Side-chain changes in a minibinder against YtxJ

The starting design is a 69-residue minibinder that rests its first two helices against the bacillithiol system redox-active protein YtxJ, from Bacilli. All structures and outcomes here are computed predictions, untested by experiment.

Target sequence: MTELKELQSKEELKQAWERSMEKPVLFFKHSTTCPISAGAFKEYQAFFESAGDNVGIYVIKVLESRSISNQITEETGVKHESPQIFLIRNKEVLWHTSHSHITKDTINEALQQRV

Starting design: SELMEFFSNKVDDLTYNMPLEAARLTEDVYYRHVEEGERRGLSRREIDRLARRELRRRLPESVRRYLDQ

Modelled complex:
């Protein structure tokens, strides 16, 4: 059972990056007030409810944890969007997408093709 | 929708440096006007004007400068 972990500190973010050395991880930037983000988050949940322990599942609330969200932008070099998802392995961003392109199918496809 | 995605990007840019409560208000106001504007057939410009007008009334003066960015 893969458990969703919310990243709320720079130390937790650092540990999540380190976890990518062991298995692929997903960072989901979420805005709780955005309808597009709510829809994408339901897709993310549909994905990880069946993912098992094969992938690390993380969420960052972009307004509540802005410093963490900004640090992800700085570390990845990818312009901030909300919602936005990153697939990371060995501390490299293998894939990212945003908005309505975040679906259970696109996440599964990225894992198959990039990992 | 394309309209919602357009405004999502605009809202992300506007709120990037806002304090939390101002950012939440800005998102709530914009997305409400986008949803209503879609139902009414309003243009992007009309939706933006209505959202900005409400935000000028409701945002603290200290953060209103972000609306001009």
């Amino acid at each position: 059972m893969t458990e969703l972990k919310e990243l709320q500190s720079k130390e937790e973010l650092k540990q999540a990056w380190e976890r990518s050395m062991e298995k692929p991880v997903l960072f989901f930037k979420h805005s709780t007030t955005c309808p597009i983000s709510a829809g994408a988050f339901k897709e993310y949940q549909a994905f990880f409810e069946s993912a098992g322990d094969n992938v690390g599942i993380y969420v960052i609330k972009v307004l509540e944890s802005r410093s963490i969200s900004n640090q992800i932008t700085e570390e990845t070099g990818v312009k901030h969007e909300s919602p936005q998802i990153f697939l990371i392995r060995n501390k490299e961003v293998l894939w990212h997408t945003s908005h309505s392109h975040i679906t259970k199918d696109t996440i599964n496809e990225a894992l198959q093709q990039r990992v | 929708s394309e309209l919602m995605e357009f405004f999502s990007n605009k809202v992300d840019d506007l709120t990037y440096n806002m304090p939390l409560e101002a950012a939440r208000l800005t998102e709530d106001v914009y997305y409400r006007h986008v949803e209503e504007g879609e139902r009414r057939g309003l243009s992007r410009r009309e939706i933006d004007r209505l959202a900005r007008r409400e935000l000028r009334r409701r945002l603290p003066e200290s953060v209103r400068r972000y609306l001009d960015q």

The site consists mostly of target loops. Binder helix 1 meets the target's Ile36, Asn70, Lys79, His80, Ser82, His99 and Ser100, and the following loop reaches Arg66. Helix 2 covers the target's Ser31, Thr33 to Pro35, Leu63 and Glu64. Each design is made from, and compared with, the best so far, called the incumbent.

The first design has asparagine in place of Asp12, which touches target His80 and hydrogen-bonds to the Ser82 backbone, and serine in place of Glu27, which bonds to target Ser31 and Thr33 and touches Leu63. The predicted interaction is preserved, and the incumbent stays. Asn12 bonds to His80 and Ser27 to Thr33, suggesting that neither negative charge is essential.

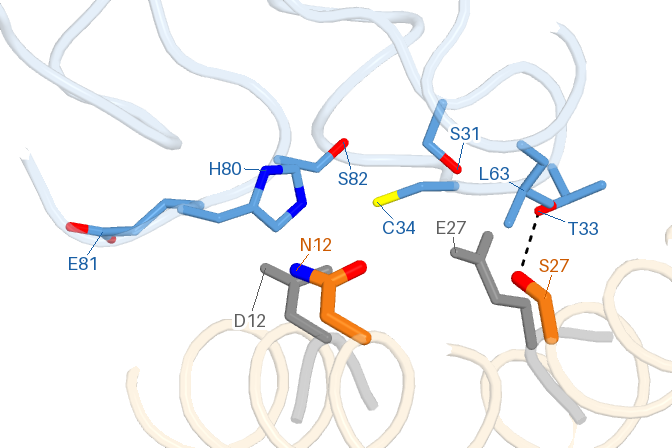
Asp12 to asparagine and Glu27 to serine near target Thr33, His80 and Ser82, with old side chains gray, new ones orange and target residues blue. Throughout, dashed lines are the polar contacts of just the one model drawn; the text follows the consensus of the predictions, so the two can differ.

Next comes tryptophan in place of Tyr31, which lies against target Cys34 and Pro35. Modeled binding stays put. The larger ring covers the same residues, and a new backbone hydrogen bond from binder Thr15 to target Arg66 brings no evident benefit.

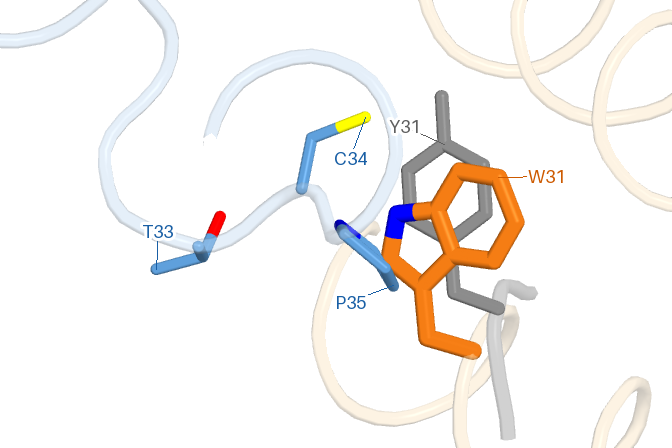
Tyr31 to tryptophan, beside target Cys34 and Pro35.

Consider alanine in place of Glu5, leucine in place of Ala23 and arginine in place of Glu27. On the target, Glu5 contacts His99 and Ser100, Ala23 meets Leu63, and Glu27 bonds to Ser31 and Thr33. Predicted affinity is lowered, and the binder cannot be placed reliably. Crowding near Leu63 is plausible, but no single change can be blamed.

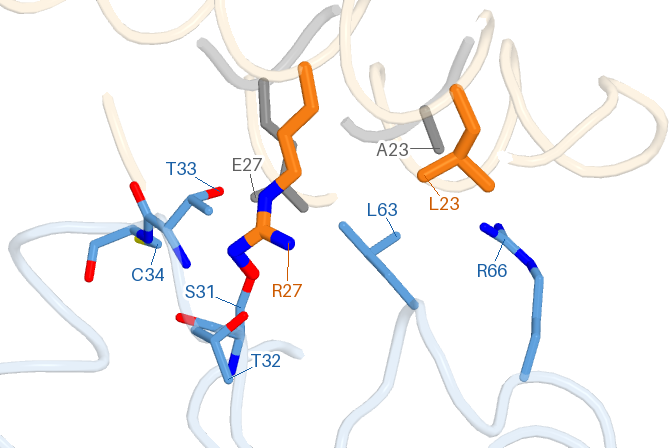
Glu27 to arginine and Ala23 to leucine, near target Ser31, Thr33 and Leu63.

Another design has isoleucine in place of Asp12, the partner of target His80 and Ser82, and arginine in place of Leu20, which rests on target Leu63. It is predicted to bind worse. Its pose is uncertain, though removing a hydrogen-bonding side chain and putting charge at a hydrophobic contact could both be costly.

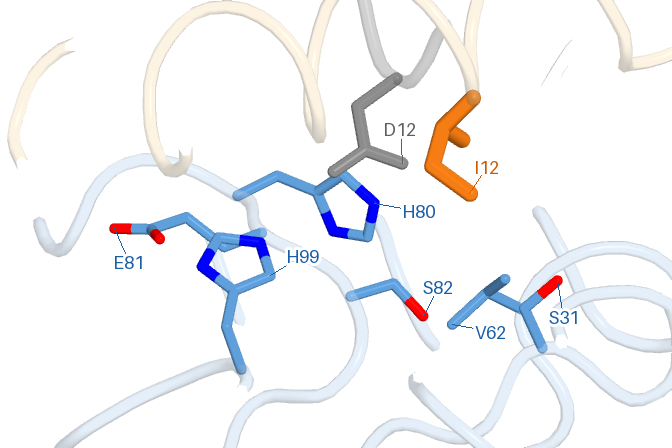
Asp12 to isoleucine, near target His80, Glu81 and Ser82.

With histidine in place of Asp13, which forms a salt bridge with target Lys79, binding is expected to stay flat. His13 finds no stable partner, and binder Glu5 now sits near the like-charged target Glu81. The salt bridge appears dispensable.

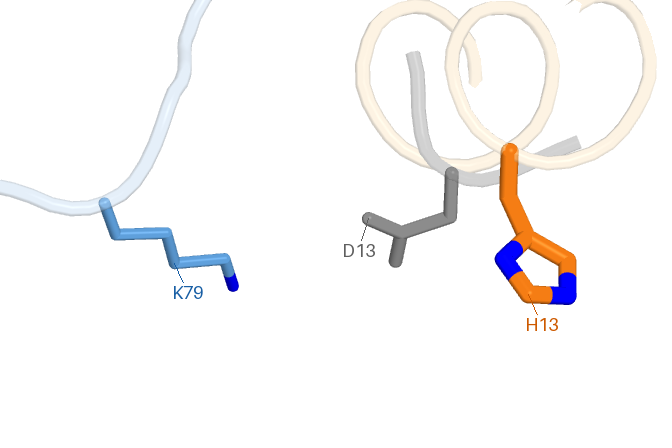
Asp13 to histidine, beside target Lys79.

The next design has valine in place of Thr15, which grazes target Arg66, and arginine in place of Asp28, which has no lasting target contact. In the model this enhances binding, and the design becomes the incumbent. Val15 only brushes Leu63 and Arg66, while binder Arg28 and Arg24 both settle against target Thr33. That added packing may explain the gain, although neither change is tested alone.

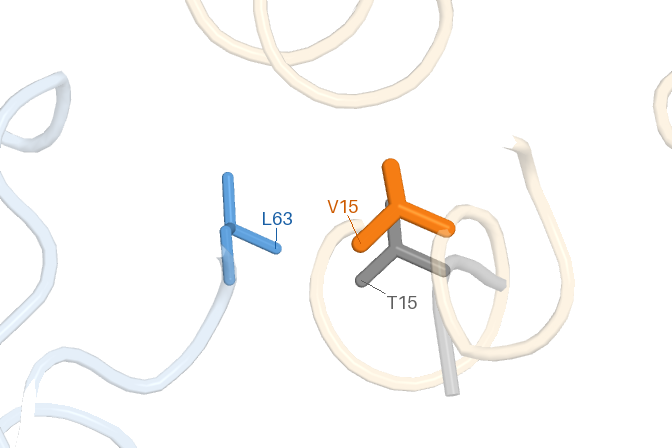
Thr15 to valine, near target Leu63.

With phenylalanine in place of Tyr31, the ring over target Cys34 and Pro35, the computed interaction is preserved. Phe31 keeps both contacts, so the hydroxyl seems unnecessary. Binder Tyr16 also leaves target Asn70 without apparent cost.

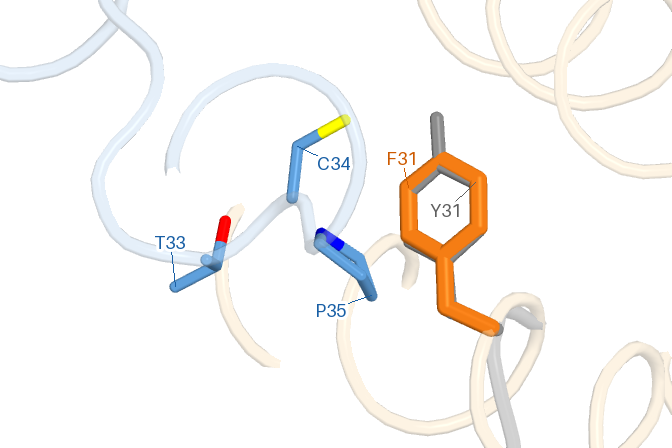
Tyr31 to phenylalanine, beside target Cys34 and Pro35.

Glutamine in place of Met4, which lies on target Ile36, is paired with serine in place of Glu27, which bonds to target Ser31 and Thr33. Predicted binding holds level. Gln4 still meets Ile36 and Ser27 keeps the Thr33 bond. Binder Glu5, Ser8 and Leu20 each give up a contact, perhaps offset by a new bond from Asp12 to target Ser82.

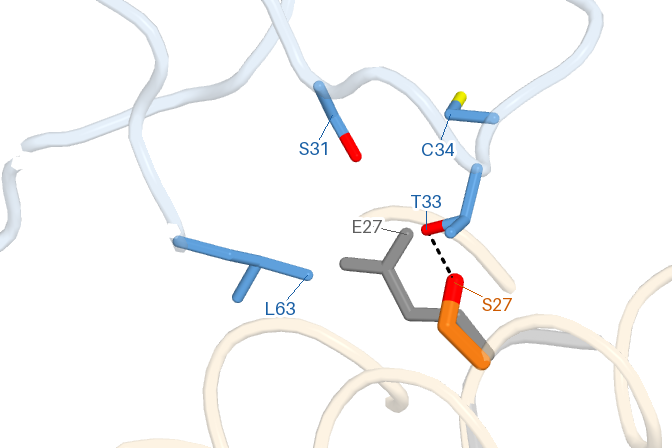
Glu27 to serine, near target Ser31, Thr33 and Leu63.

Consider alanine in place of Tyr16, a helix 1 residue that leans on target Asn70 and bonds through its backbone to Arg66. Predicted affinity is raised, and the change is carried forward. Ala16 keeps the backbone bond and loses the Asn70 contact. The contacts do not explain the gain, though a small side chain with a strong helical preference may suit this position.

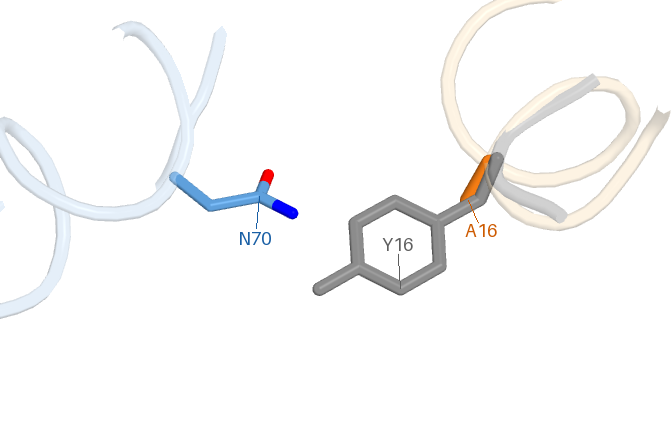
Tyr16 to alanine, beside target Asn70.

The following design has glycine in place of Arg24, which lies against target Thr33 and forms a salt bridge with Glu64. It is predicted to bind far worse. Gly24 merely grazes target Leu63, and binder Leu20 loses Glu64 as well. The missing charge and packing probably matter, and glycine may also loosen helix 2.

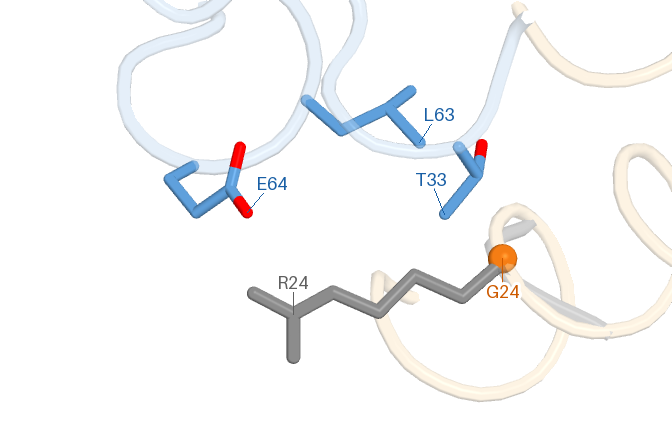
Arg24 to glycine, near target Thr33, Leu63 and Glu64.

Three helix 2 changes come together: lysine in place of Arg24 at target Thr33 and Glu64, phenylalanine in place of Tyr31 at target Cys34 and Pro35, and alanine in place of Val34, which has no stable target contact. Binding is expected to go up, and this design becomes the incumbent. Lys24 keeps the salt bridge and packing, Phe31 covers the same patch, and Ala34 remains without a partner. These unchanged contacts leave the source of the gain unexplained.

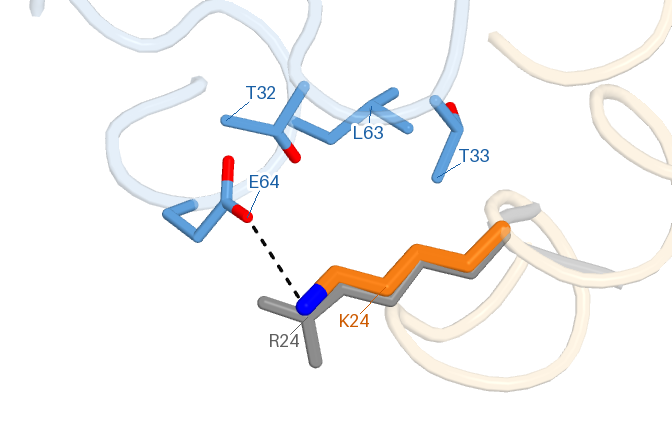
Arg24 to lysine, near target Thr33 and Glu64.

A further design has aspartate in place of Val15, which brushes target Leu63 and Arg66, and tyrosine in place of Arg65, a helix 4 residue with no regular target contact. This appears to impair modeled binding. Asp15 gains a backbone bond to Arg66 while binder Met18 loses its own, and Tyr65 stays unengaged. The exchange at Arg66 may be unfavorable, but either change could be responsible.

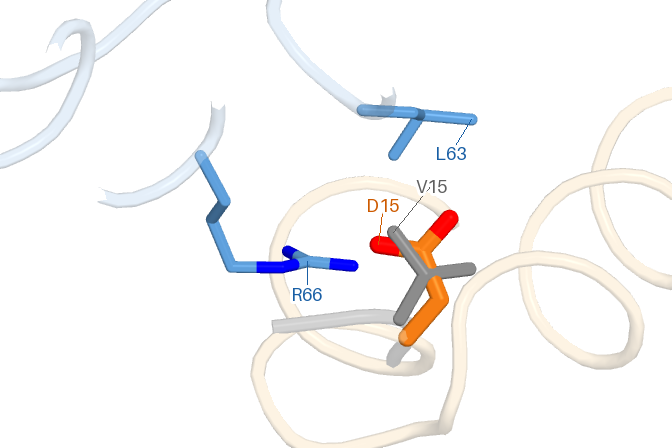
Val15 to aspartate, near target Leu63 and Arg66.

Next are tyrosine in place of Met4, alanine in place of Val15 and glycine in place of Met18. On the target, Met4 covers Ile36, Val15 skims Leu63 and Arg66, and the Met18 backbone bonds to Arg66. The predicted interaction is greatly weakened. Ala15 keeps the light contacts, but Tyr4 only grazes target His80, Gly18 lets go, and binder Glu5, Ser8 and Glu27 lose contacts too. Such scattered losses suggest that the binder sits differently as a whole.

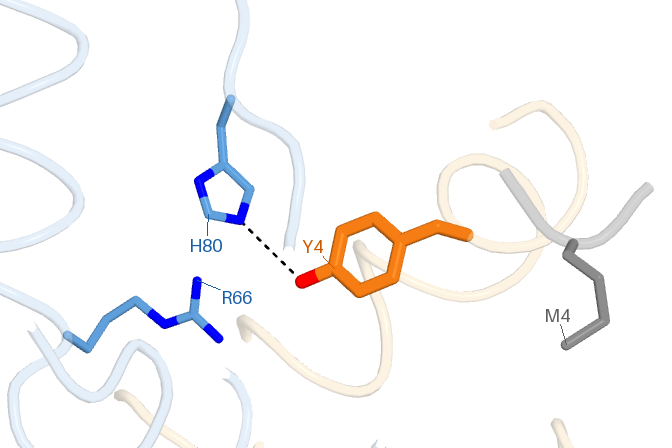
Met4 to tyrosine, with target Arg66 and His80 and the old binder laid onto the new pose.

Another change is valine in place of Ala16, whose backbone bonds to target Arg66. Computed binding goes down. The bond survives, so contacts offer no explanation. Valine and tyrosine are both bulkier and less helix-favoring than alanine, which could account for both results.

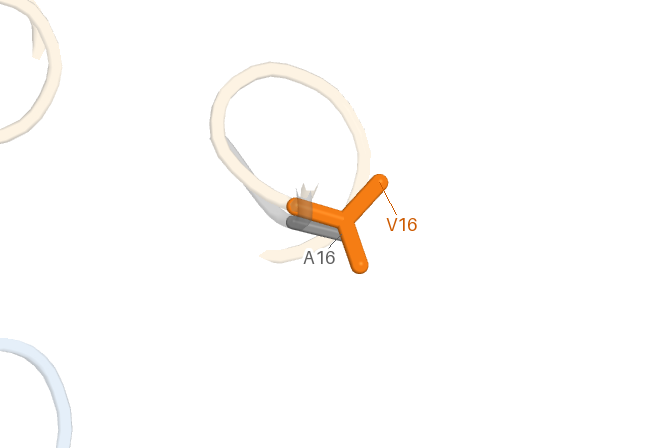
Ala16 to valine, with no target residue near enough to be drawn.

Consider asparagine in place of Ser8, which hydrogen-bonds to target His99 and the Ser82 backbone. Predicted affinity is sharply lowered. Asn8 keeps both bonds and reaches target Ile36, but binder Glu5 and Asp12 lose their packing against His99 and His80, respectively. The longer side chain probably pushes its helix 1 neighbors out of position.

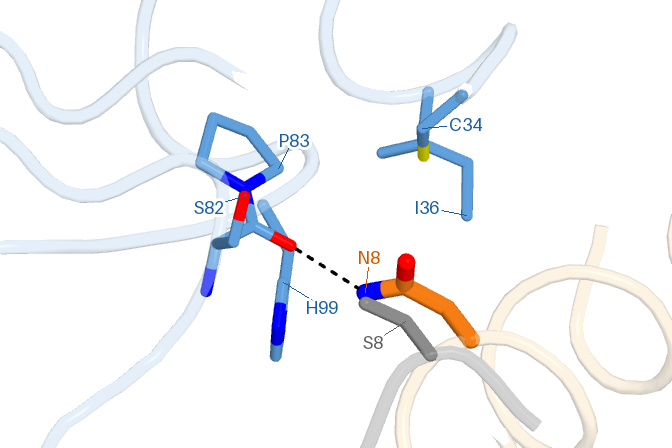
Ser8 to asparagine, among target Ile36, Ser82 and His99.

One design combines glutamate in place of Ala16, aspartate in place of Glu27 and lysine in place of Arg28. On the target, Ala16 bonds to Arg66, Glu27 engages Ser31, Thr33 and Leu63, and Arg28 rests on Thr33. It is predicted to bind far worse. The hydrogen bonds persist and Lys28 still meets Thr33, but Asp27 packs against Thr33 instead of Leu63. So modest a shift does not clearly explain the loss or single out a change.

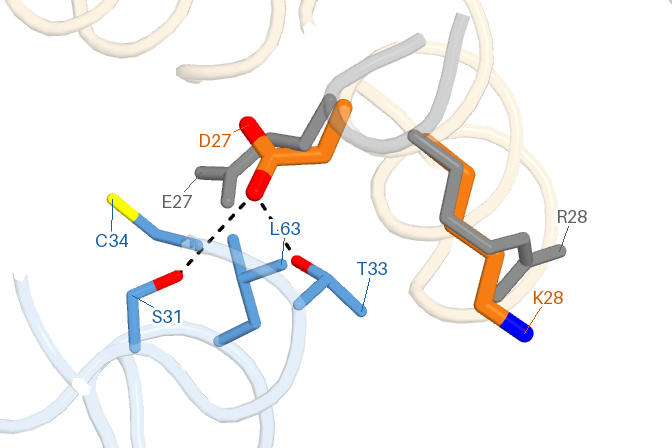
Glu27 to aspartate and Arg28 to lysine, near target Ser31, Thr33 and Leu63.

With histidine in place of Glu27, the partner of target Ser31, Thr33 and Leu63, binding is expected to fall steeply. His27 keeps Leu63, bonds to and presses against Thr33, and loses Ser31, while binder Asn9 and Asp12 gain hydrogen bonds. The serine designs also lack the Ser31 bond yet hold level, so a poorly fitting ring is the likelier cause.

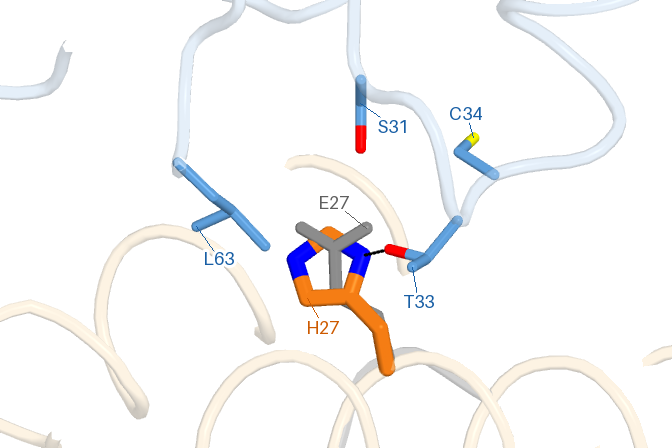
Glu27 to histidine, near target Ser31, Thr33 and Leu63.

Serine in place of Asp12 and glutamine in place of Asp13 accompany tryptophan in place of Ala23. On the target, Asp12 holds His80 and Ser82, Asp13 grazes Lys79, and Ala23 abuts Leu63. The changes severely impair modeled binding, and no reliable pose emerges. Tryptophan may not fit against Leu63, although both designs that enlarge Ala23 carry other changes.

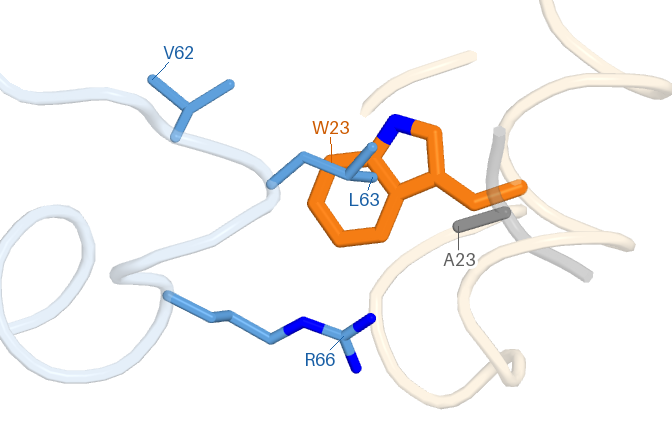
Ala23 to tryptophan, near target Val62, Leu63 and Arg66.

The best design carries Val15, Ala16, Lys24, Arg28, Phe31 and Ala34. It is predicted to bind far better than the start, with a confidently modeled interface.

Final design: SELMEFFSNKVDDLVANMPLEAAKLTERVYFRHAEEGERRGLSRREIDRLARRELRRRLPESVRRYLDQ

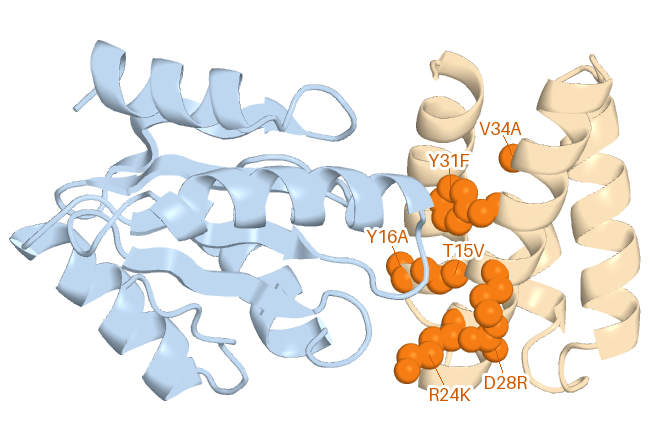
The final complex, with the target pale blue, the binder pale orange and side chains that differ from the start as orange spheres.

On binder helix 1, the predictions favor a small hydrogen-bonding serine at position 8 for target Ser82 and His99, a polar residue at 12 for His80, and a flexible chain at 4 for Ile36. Alanine is preferred at 16, where the backbone, like that of Met18, bonds to target Arg66. On helix 2, they favor a positive charge at 24 for target Glu64, an aromatic ring at 31 for Cys34 and Pro35, and glutamate, or possibly serine, at 27 for Thr33. The best design also sets Leu20 and Ala23 against target Leu63 and Arg28 against Thr33.

The predictions argue strongly against asparagine at 8, glycine at 24 and histidine at 27, and more moderately against valine or tyrosine at 16. Bulk at 23, charge at 20 and glycine at 18 also look risky, though that evidence comes only from combined changes.